Designing a minibinder against a mobile element protein

The target is a mobile element protein from Betaproteobacteria.

Target sequence: MNCTAVGVDIAKHVFQVHYIDQETGEIVNKPIKRAQFLEHFANRARCLIGMEACGGAHHWARQLVKMGHEVRLIPAEFAKAFNIRNKNDAADARAIWLAVQQPGK

Starting binder: NPNYSYEDYKKMSRKELEKLIKRPNTSIEELEILLIFLAKYAAKDPAAKERYAEIKRLLERVMARRKIIEEILAQ

Folding the sequences together gives this model.
Amino acid sequence: MNCTAVGVDIAKHVFQVHYIDQETGEIVNKPIKRAQFLEHFANRARCLIGMEACGGAHHWARQLVKMGHEVRLIPAEFAKAFNIRNKNDAADARAIWLAVQQPGK
Amino acid sequence: NPNYSYEDYKKMSRKELEKLIKRPNTSIEELEILLIFLAKYAAKDPAAKERYAEIKRLLERVMARRKIIEEILAQ
């Protein structure tokens, strides 16, 4: 399975994404405006997308699944275990990226 | 630059190659950290074992590209 894993930190106006570009090997860790979030995923290969399980996440998960992506809602406690260095949006998205790739889902 | 070859890198200026090498190697470190976490489960979970192999192959590609660039810069 050659599926890109993506960690998504959901916020009110801006979503932070973290993944490794499989062609270049470079880290992509960037904000995406809420209005552009679904468009970012609409024309790309199937991803494994992790998000924290929170009130707003179910809406976004349903839309991403409709596009053909696999989505996993991750308990906040589980995602916290992967915050190794800094507490910020970039680090939260990275922690979710690590968590989504673990087994037991 | 998805499948750059030796010839593609050889066409680049020394300054551009130096920038590629001097970017933080966070993808290598990120992949190594991920492998450590996946290794904890790989013996008992087939999905973790498969993912470990996928990530290992990606890490090998990234390191091979770095080696090519380093060889060009060394001349």

All structures and outcomes here are computed predictions, and none has been measured in an assay.

Round 1. Binder N3 has no steady target contact, while E30, in helix 2, hydrogen-bonds to target H18, lies against I27, R94 and W97, and forms a salt bridge with R94. What does N3V+E30L do? Result: The design ranks about the same, so the starting binder remains the parent, the best design so far. V3 stays clear of the target, and L30 keeps the packing without the polar bonds. Hydrophobic contact may make up for their loss.

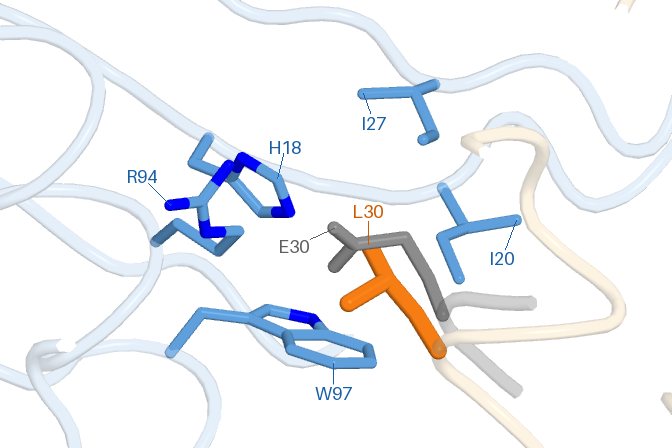
E30L beside target H18, I20, I27, R94 and W97, with the old side chain gray, the new one orange and target residues blue. Throughout, dashed lines are the polar contacts of just the one model drawn; a bond that most other predictions lack is treated as absent in the text.

Round 2. The binder's loop residue D45 rests on target P103. What happens with D45G? Result: The modelled interface deteriorates. Glycine makes no lasting contact with the target, and removing the side chain probably also loosens the loop.

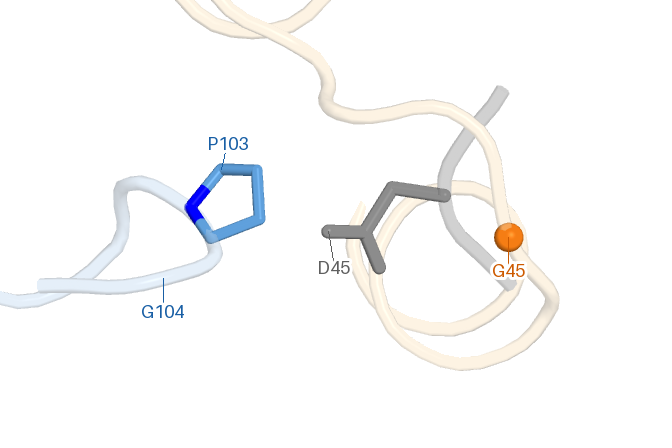
D45G with target P103 and G104.

Round 3. In binder helix 2, T26 lies against target I27, and E30 still bonds to target H18 and R94. How does T26D+E30L fare? Result: The pair ranks higher and becomes the parent. D26 only grazes I27, L30 contacts target I20, I27, R94 and W97, and binder P2 gains contact with target T24. Since E30L brought no gain alongside N3V, the aspartate or the combination may matter, though neither mutation is tested alone.

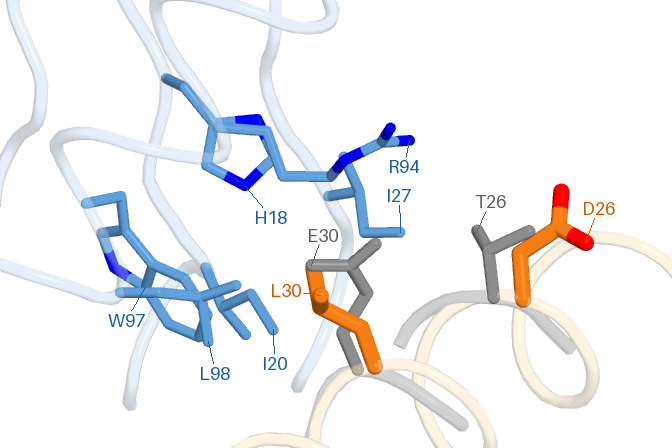
T26D+E30L with target H18, I20, I27, R94, W97 and L98.

Round 4. Binder L30 now sits among target I20, I27, R94 and W97. Does L30F suit this patch? Result: The calculation disfavors it. Phenylalanine keeps I27 and R94 but loses I20 and W97, suggesting that a rigid, flat ring fits less well than leucine's branched chain.

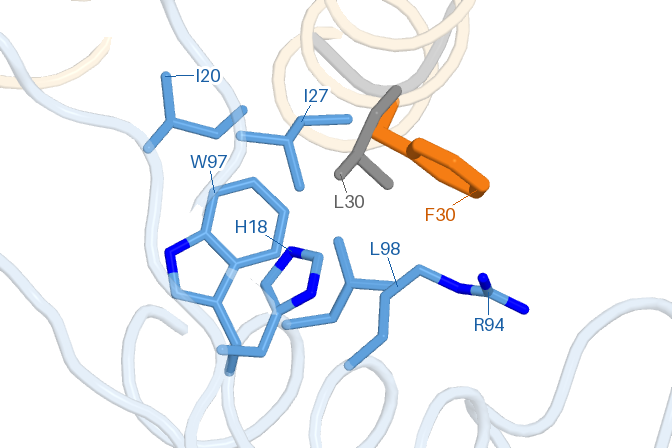
L30F among target H18, I20, I27, R94, W97 and L98.

Round 5. Binder D26 only brushes target I27. What follows from D26P? Result: The design ranks lower. Proline does pack against I27, and binder R65 against target T24, but binder L30 loses target I20 and binder P2 shifts from target T24 to E23. Proline's constrained backbone may reposition helix 2, or the lost charge may matter.

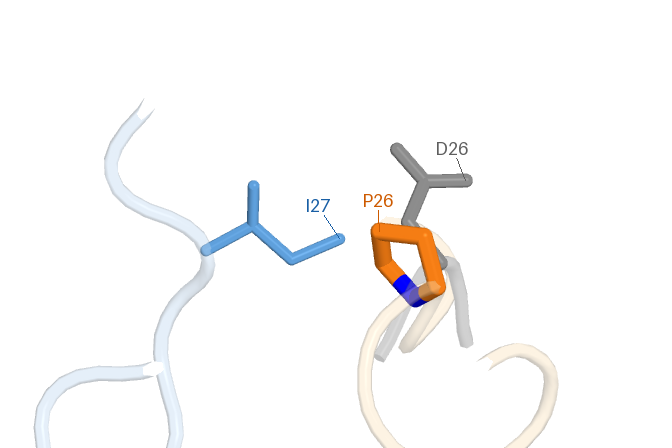
D26P next to target I27.

Round 6. Back at binder L30, with its contacts to target I20, I27, R94 and W97, what does L30A do? Result: It is predicted to impair binding severely. Alanine reaches only W97, and binder I33 loses target I84, although binder S27 gains a hydrogen bond to the target's I27 backbone. A methyl group is probably too small to fill the site.

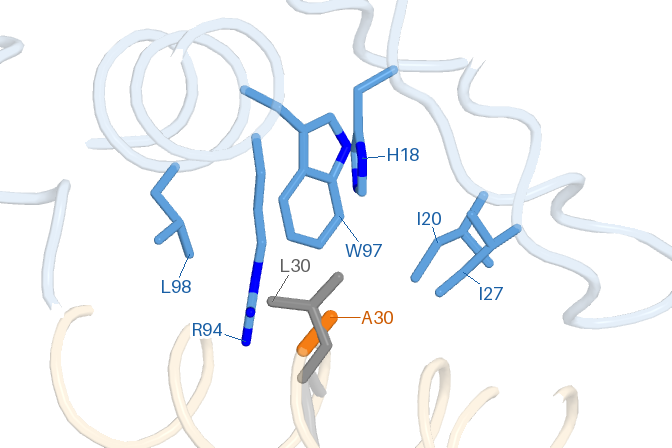
L30A among target H18, I20, I27, R94, W97 and L98.

Round 7. R23, in binder helix 2, forms a salt bridge with target E26. How does the calculation treat R23P? Result: It ranks worse. Proline has no steady target contact, and binder P2, L30 and I33 lose target T24, I20 and I84, respectively, while binder S27 settles against target I27. Both the missing charge pair and a disturbed helix are plausible causes.

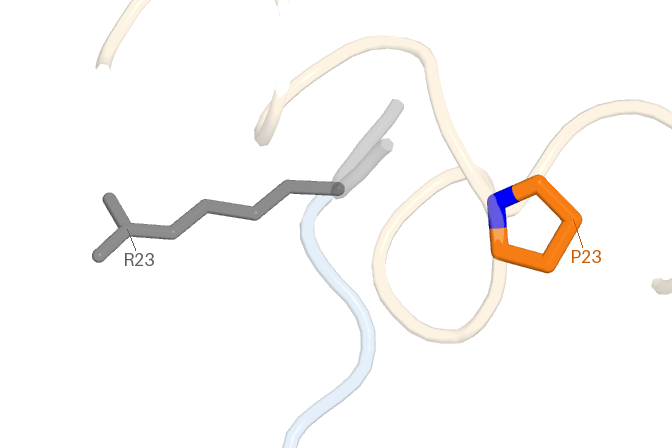
R23P, with the old binder laid onto the new pose and no target residue close enough to draw.

Round 8. In binder helix 3, R65 hydrogen-bonds to the backbone of target T24 and pairs with target E26. What comes of R65K? Result: The modelled interface improves, and K65 is carried forward. Lysine keeps the backbone bond but not the salt bridge, while binder L30 and L58 lose target I20 and Q22, respectively. These contacts do not explain the gain.

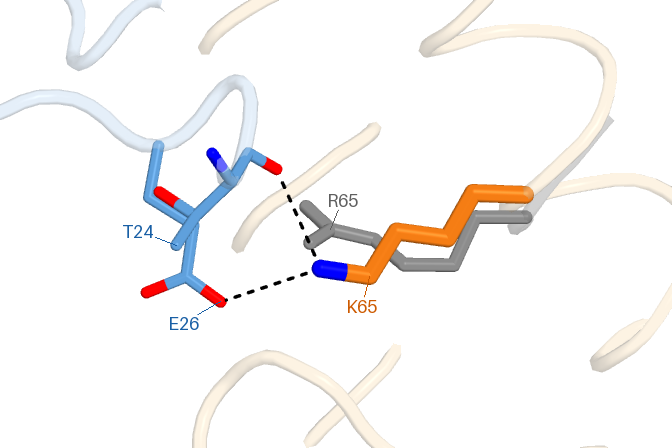
R65K with target T24 and E26.

Round 9. L34, in binder helix 2, nestles against target W97, L98 and Q101. What is the effect of L34F? Result: The design ranks far lower. Phenylalanine touches the same residues and binder L30 regains target I20, but binder A48 loses target P103. The larger ring may wedge the neighboring surfaces apart, so keeping the same partners need not mean keeping the fit.

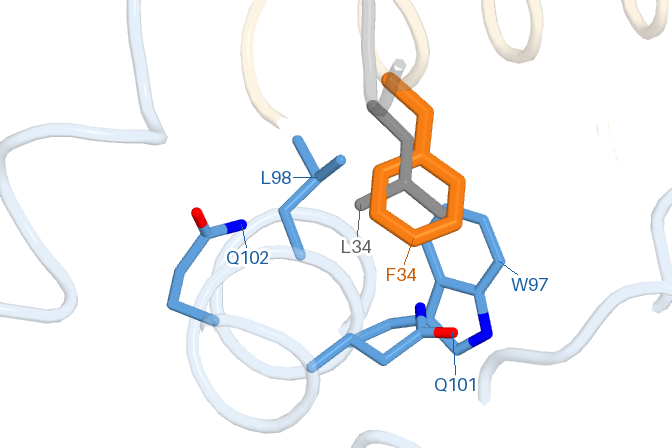
L34F against target W97, L98, Q101 and Q102.

Round 10. Binder D26 grazes target I27, and binder K65 bonds to the backbone of target T24. Where does D26N+K65E rank? Result: It ranks worse than the parent. N26 still only grazes I27, E65 scarcely reaches T24, and binder V62 loses target G25. Glutamate cannot donate lysine's hydrogen bond and may be repelled by target E26, though D26N could share the blame.

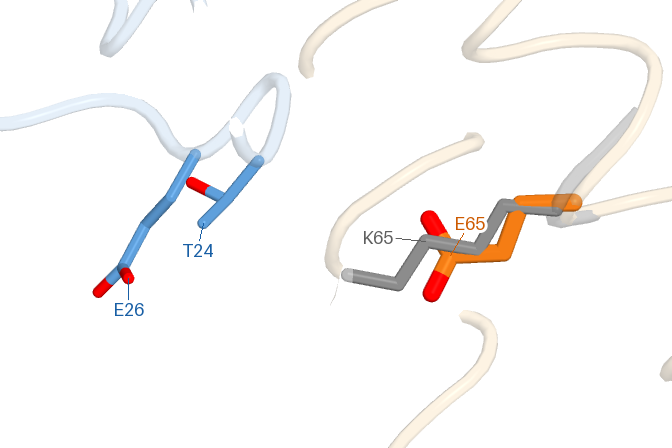
K65E with target T24 and E26.

Round 11. Binder L30 contacts target I27, R94 and W97, and binder L34 contacts target W97, L98 and Q101. What about L30W+L34I? Result: The pair is predicted to impair binding. W30 trades I27 for target I84 and R85, I34 loses W97, and binder R51 gains packing with Q101. The bulky indole and the β-branched isoleucine may each fit poorly, but their effects cannot be separated.

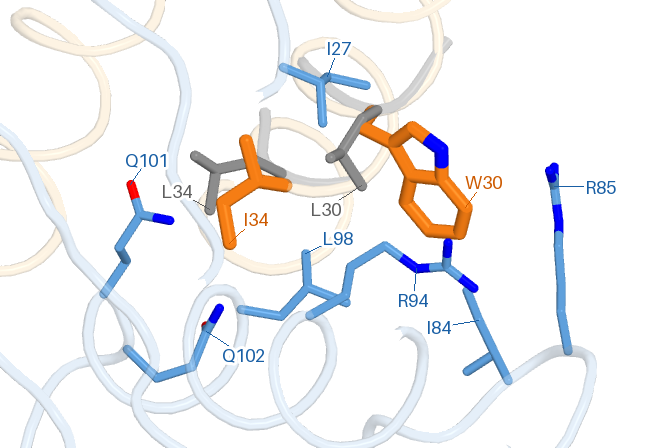
L30W+L34I with target I27, I84, R85, R94, L98, Q101 and Q102.

Round 12. E54, in binder helix 3, makes only slight contact with target M1. What does E54M change? Result: The calculation favors it, giving a new parent. Methionine lies against target N2 and C3, and binder R51 gains packing with target Q101. A flexible, nonpolar chain probably settles on the target's N-terminal loop more readily than a carboxylate, which is costly to shield from water.

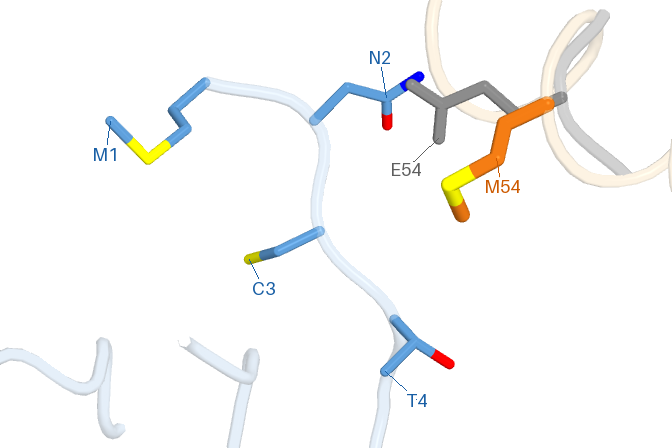
E54M beside target M1, N2, C3 and T4.

Round 13. Neither binder P24, in helix 2, nor binder A42, in a loop, touches the target steadily. How does P24L+A42V compare with the parent? Result: It ranks better, and both mutations are kept. L24 brushes target T24, G25 and E26, while V42 stays out of contact. Packing on E26 passes from binder R23 to L20, and binder S27 hydrogen-bonds to the target's I27 backbone. Replacing proline may let the helix sit better, but neither mutation is isolated.

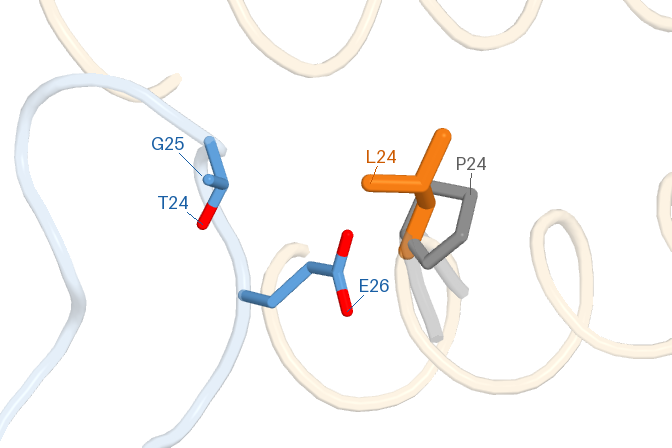
P24L near target T24, G25 and E26.

Round 14. Binder N3, in a loop, and A53, in helix 3, also lack steady target contacts. What does N3V+A53G bring? Result: The ranking is essentially unchanged, and the parent stays. V3 now touches target E23, while G53 touches nothing on the target. The new contact may be too peripheral to matter, or be offset by glycine's weak preference for helices.

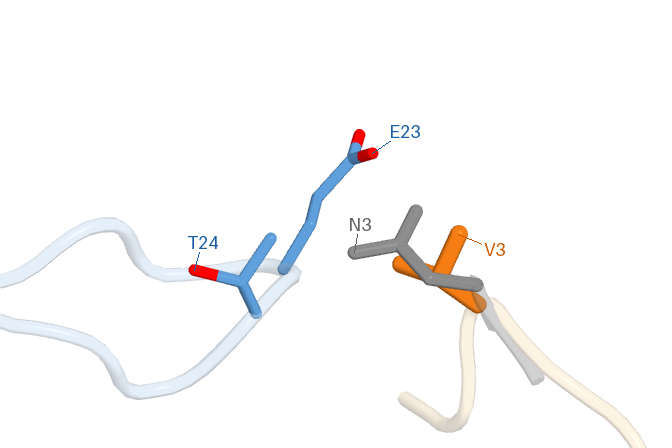
N3V with target E23 and T24.

Round 15. In binder helix 2, L20 packs against target E26 and R23 forms a salt bridge with it. What happens under L20R+R23K? Result: The design ranks level with the parent, which is retained. R20 takes over the salt bridge, and both new residues pack against E26. Binder L24 settles on target G25, and binder K65 moves its backbone bond from target T24 to E23. Apparently either position can supply the positive charge.

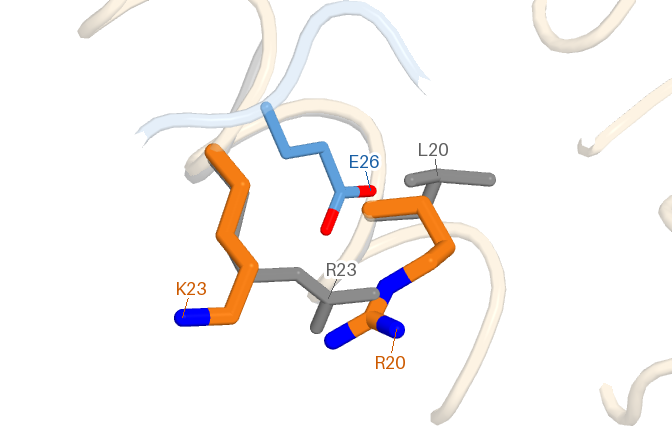
L20R+R23K around target E26.

Round 16. Binder R23 pairs with target E26, and V62, in binder helix 3, rests on target G25. How does R23S+V62L fare? Result: The modelled interface deteriorates. Serine only skims target E26 and I27, leucine keeps G25, and binder K65 loses its bond to target T24. As with R23P, losing the salt bridge is a likely cause, though the larger L62 may contribute.

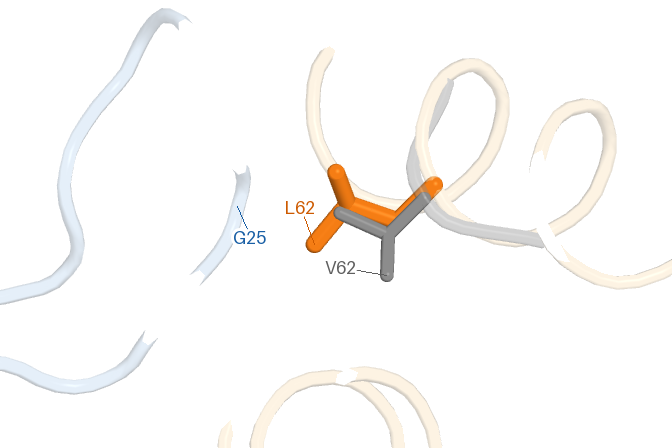
V62L next to target G25.

Round 17. In binder helix 3, R51 hydrogen-bonds to the target's C3 backbone and to Q101, which it also lies against, while K65 bonds to the target's T24 backbone. What does R51I+K65S do? Result: The pair is strongly disfavored. I51 hardly reaches Q101, S65 has no steady contact, and binder M54 loses target N2. Shorter side chains probably release the helix at two anchoring points, though the share of each is unknown.

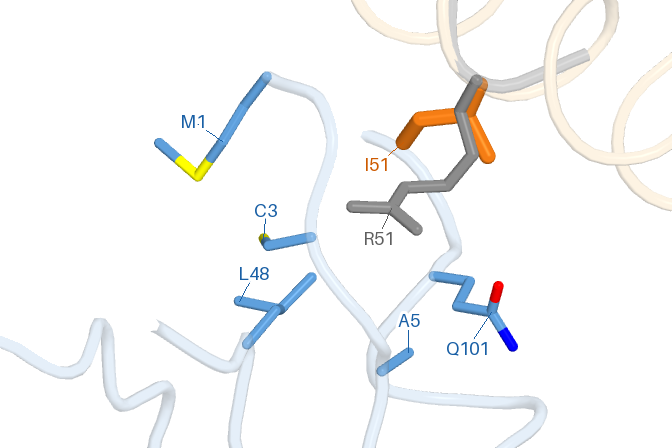
R51I with target M1, C3, A5, L48 and Q101.

The best design comes from round 13 and carries P24L+T26D+E30L+A42V+E54M+R65K. It ranks far higher than the start, and its interface is predicted with confidence.

Final binder: NPNYSYEDYKKMSRKELEKLIKRLNDSIELLEILLIFLAKYVAKDPAAKERYAMIKRLLERVMAKRKIIEEILAQ

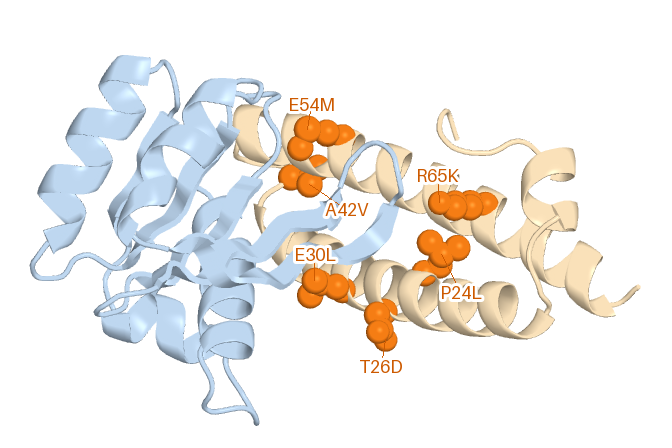
The final complex, with the target pale blue, the binder pale orange and side chains that differ from the start as orange spheres.

What does this target want from a binder? The predictions favor medium-sized aliphatic side chains at the center: binder L30 against target I27, R94, W97 and L98, and binder L34 against W97, L98 and Q101. Binder L31 and L58 cover target I20, and binder F37 meets target F82, though these positions go untested. Binder Y41, D45 and A48 surround target P103, and methionine is favored over glutamate at binder 54, against target N2 and C3.

Around this core, the calculation prefers long hydrogen-bond donors: binder R51 for target C3 and Q101, and lysine over arginine at binder 65 for the target's T24 backbone. It also favors a positive charge facing target E26, from binder position 23 or possibly 20. Binder L24, D26 and V42 belong to the best design, but each arrived with a partner mutation.

The predictions argue against alanine at binder 30, phenylalanine at 30 or 34, proline at 23 or 26, and glycine at 45. On the weaker evidence of paired mutations, they also discourage tryptophan at 30, isoleucine at 34 or 51, serine at 23 or 65, and glutamate at 65.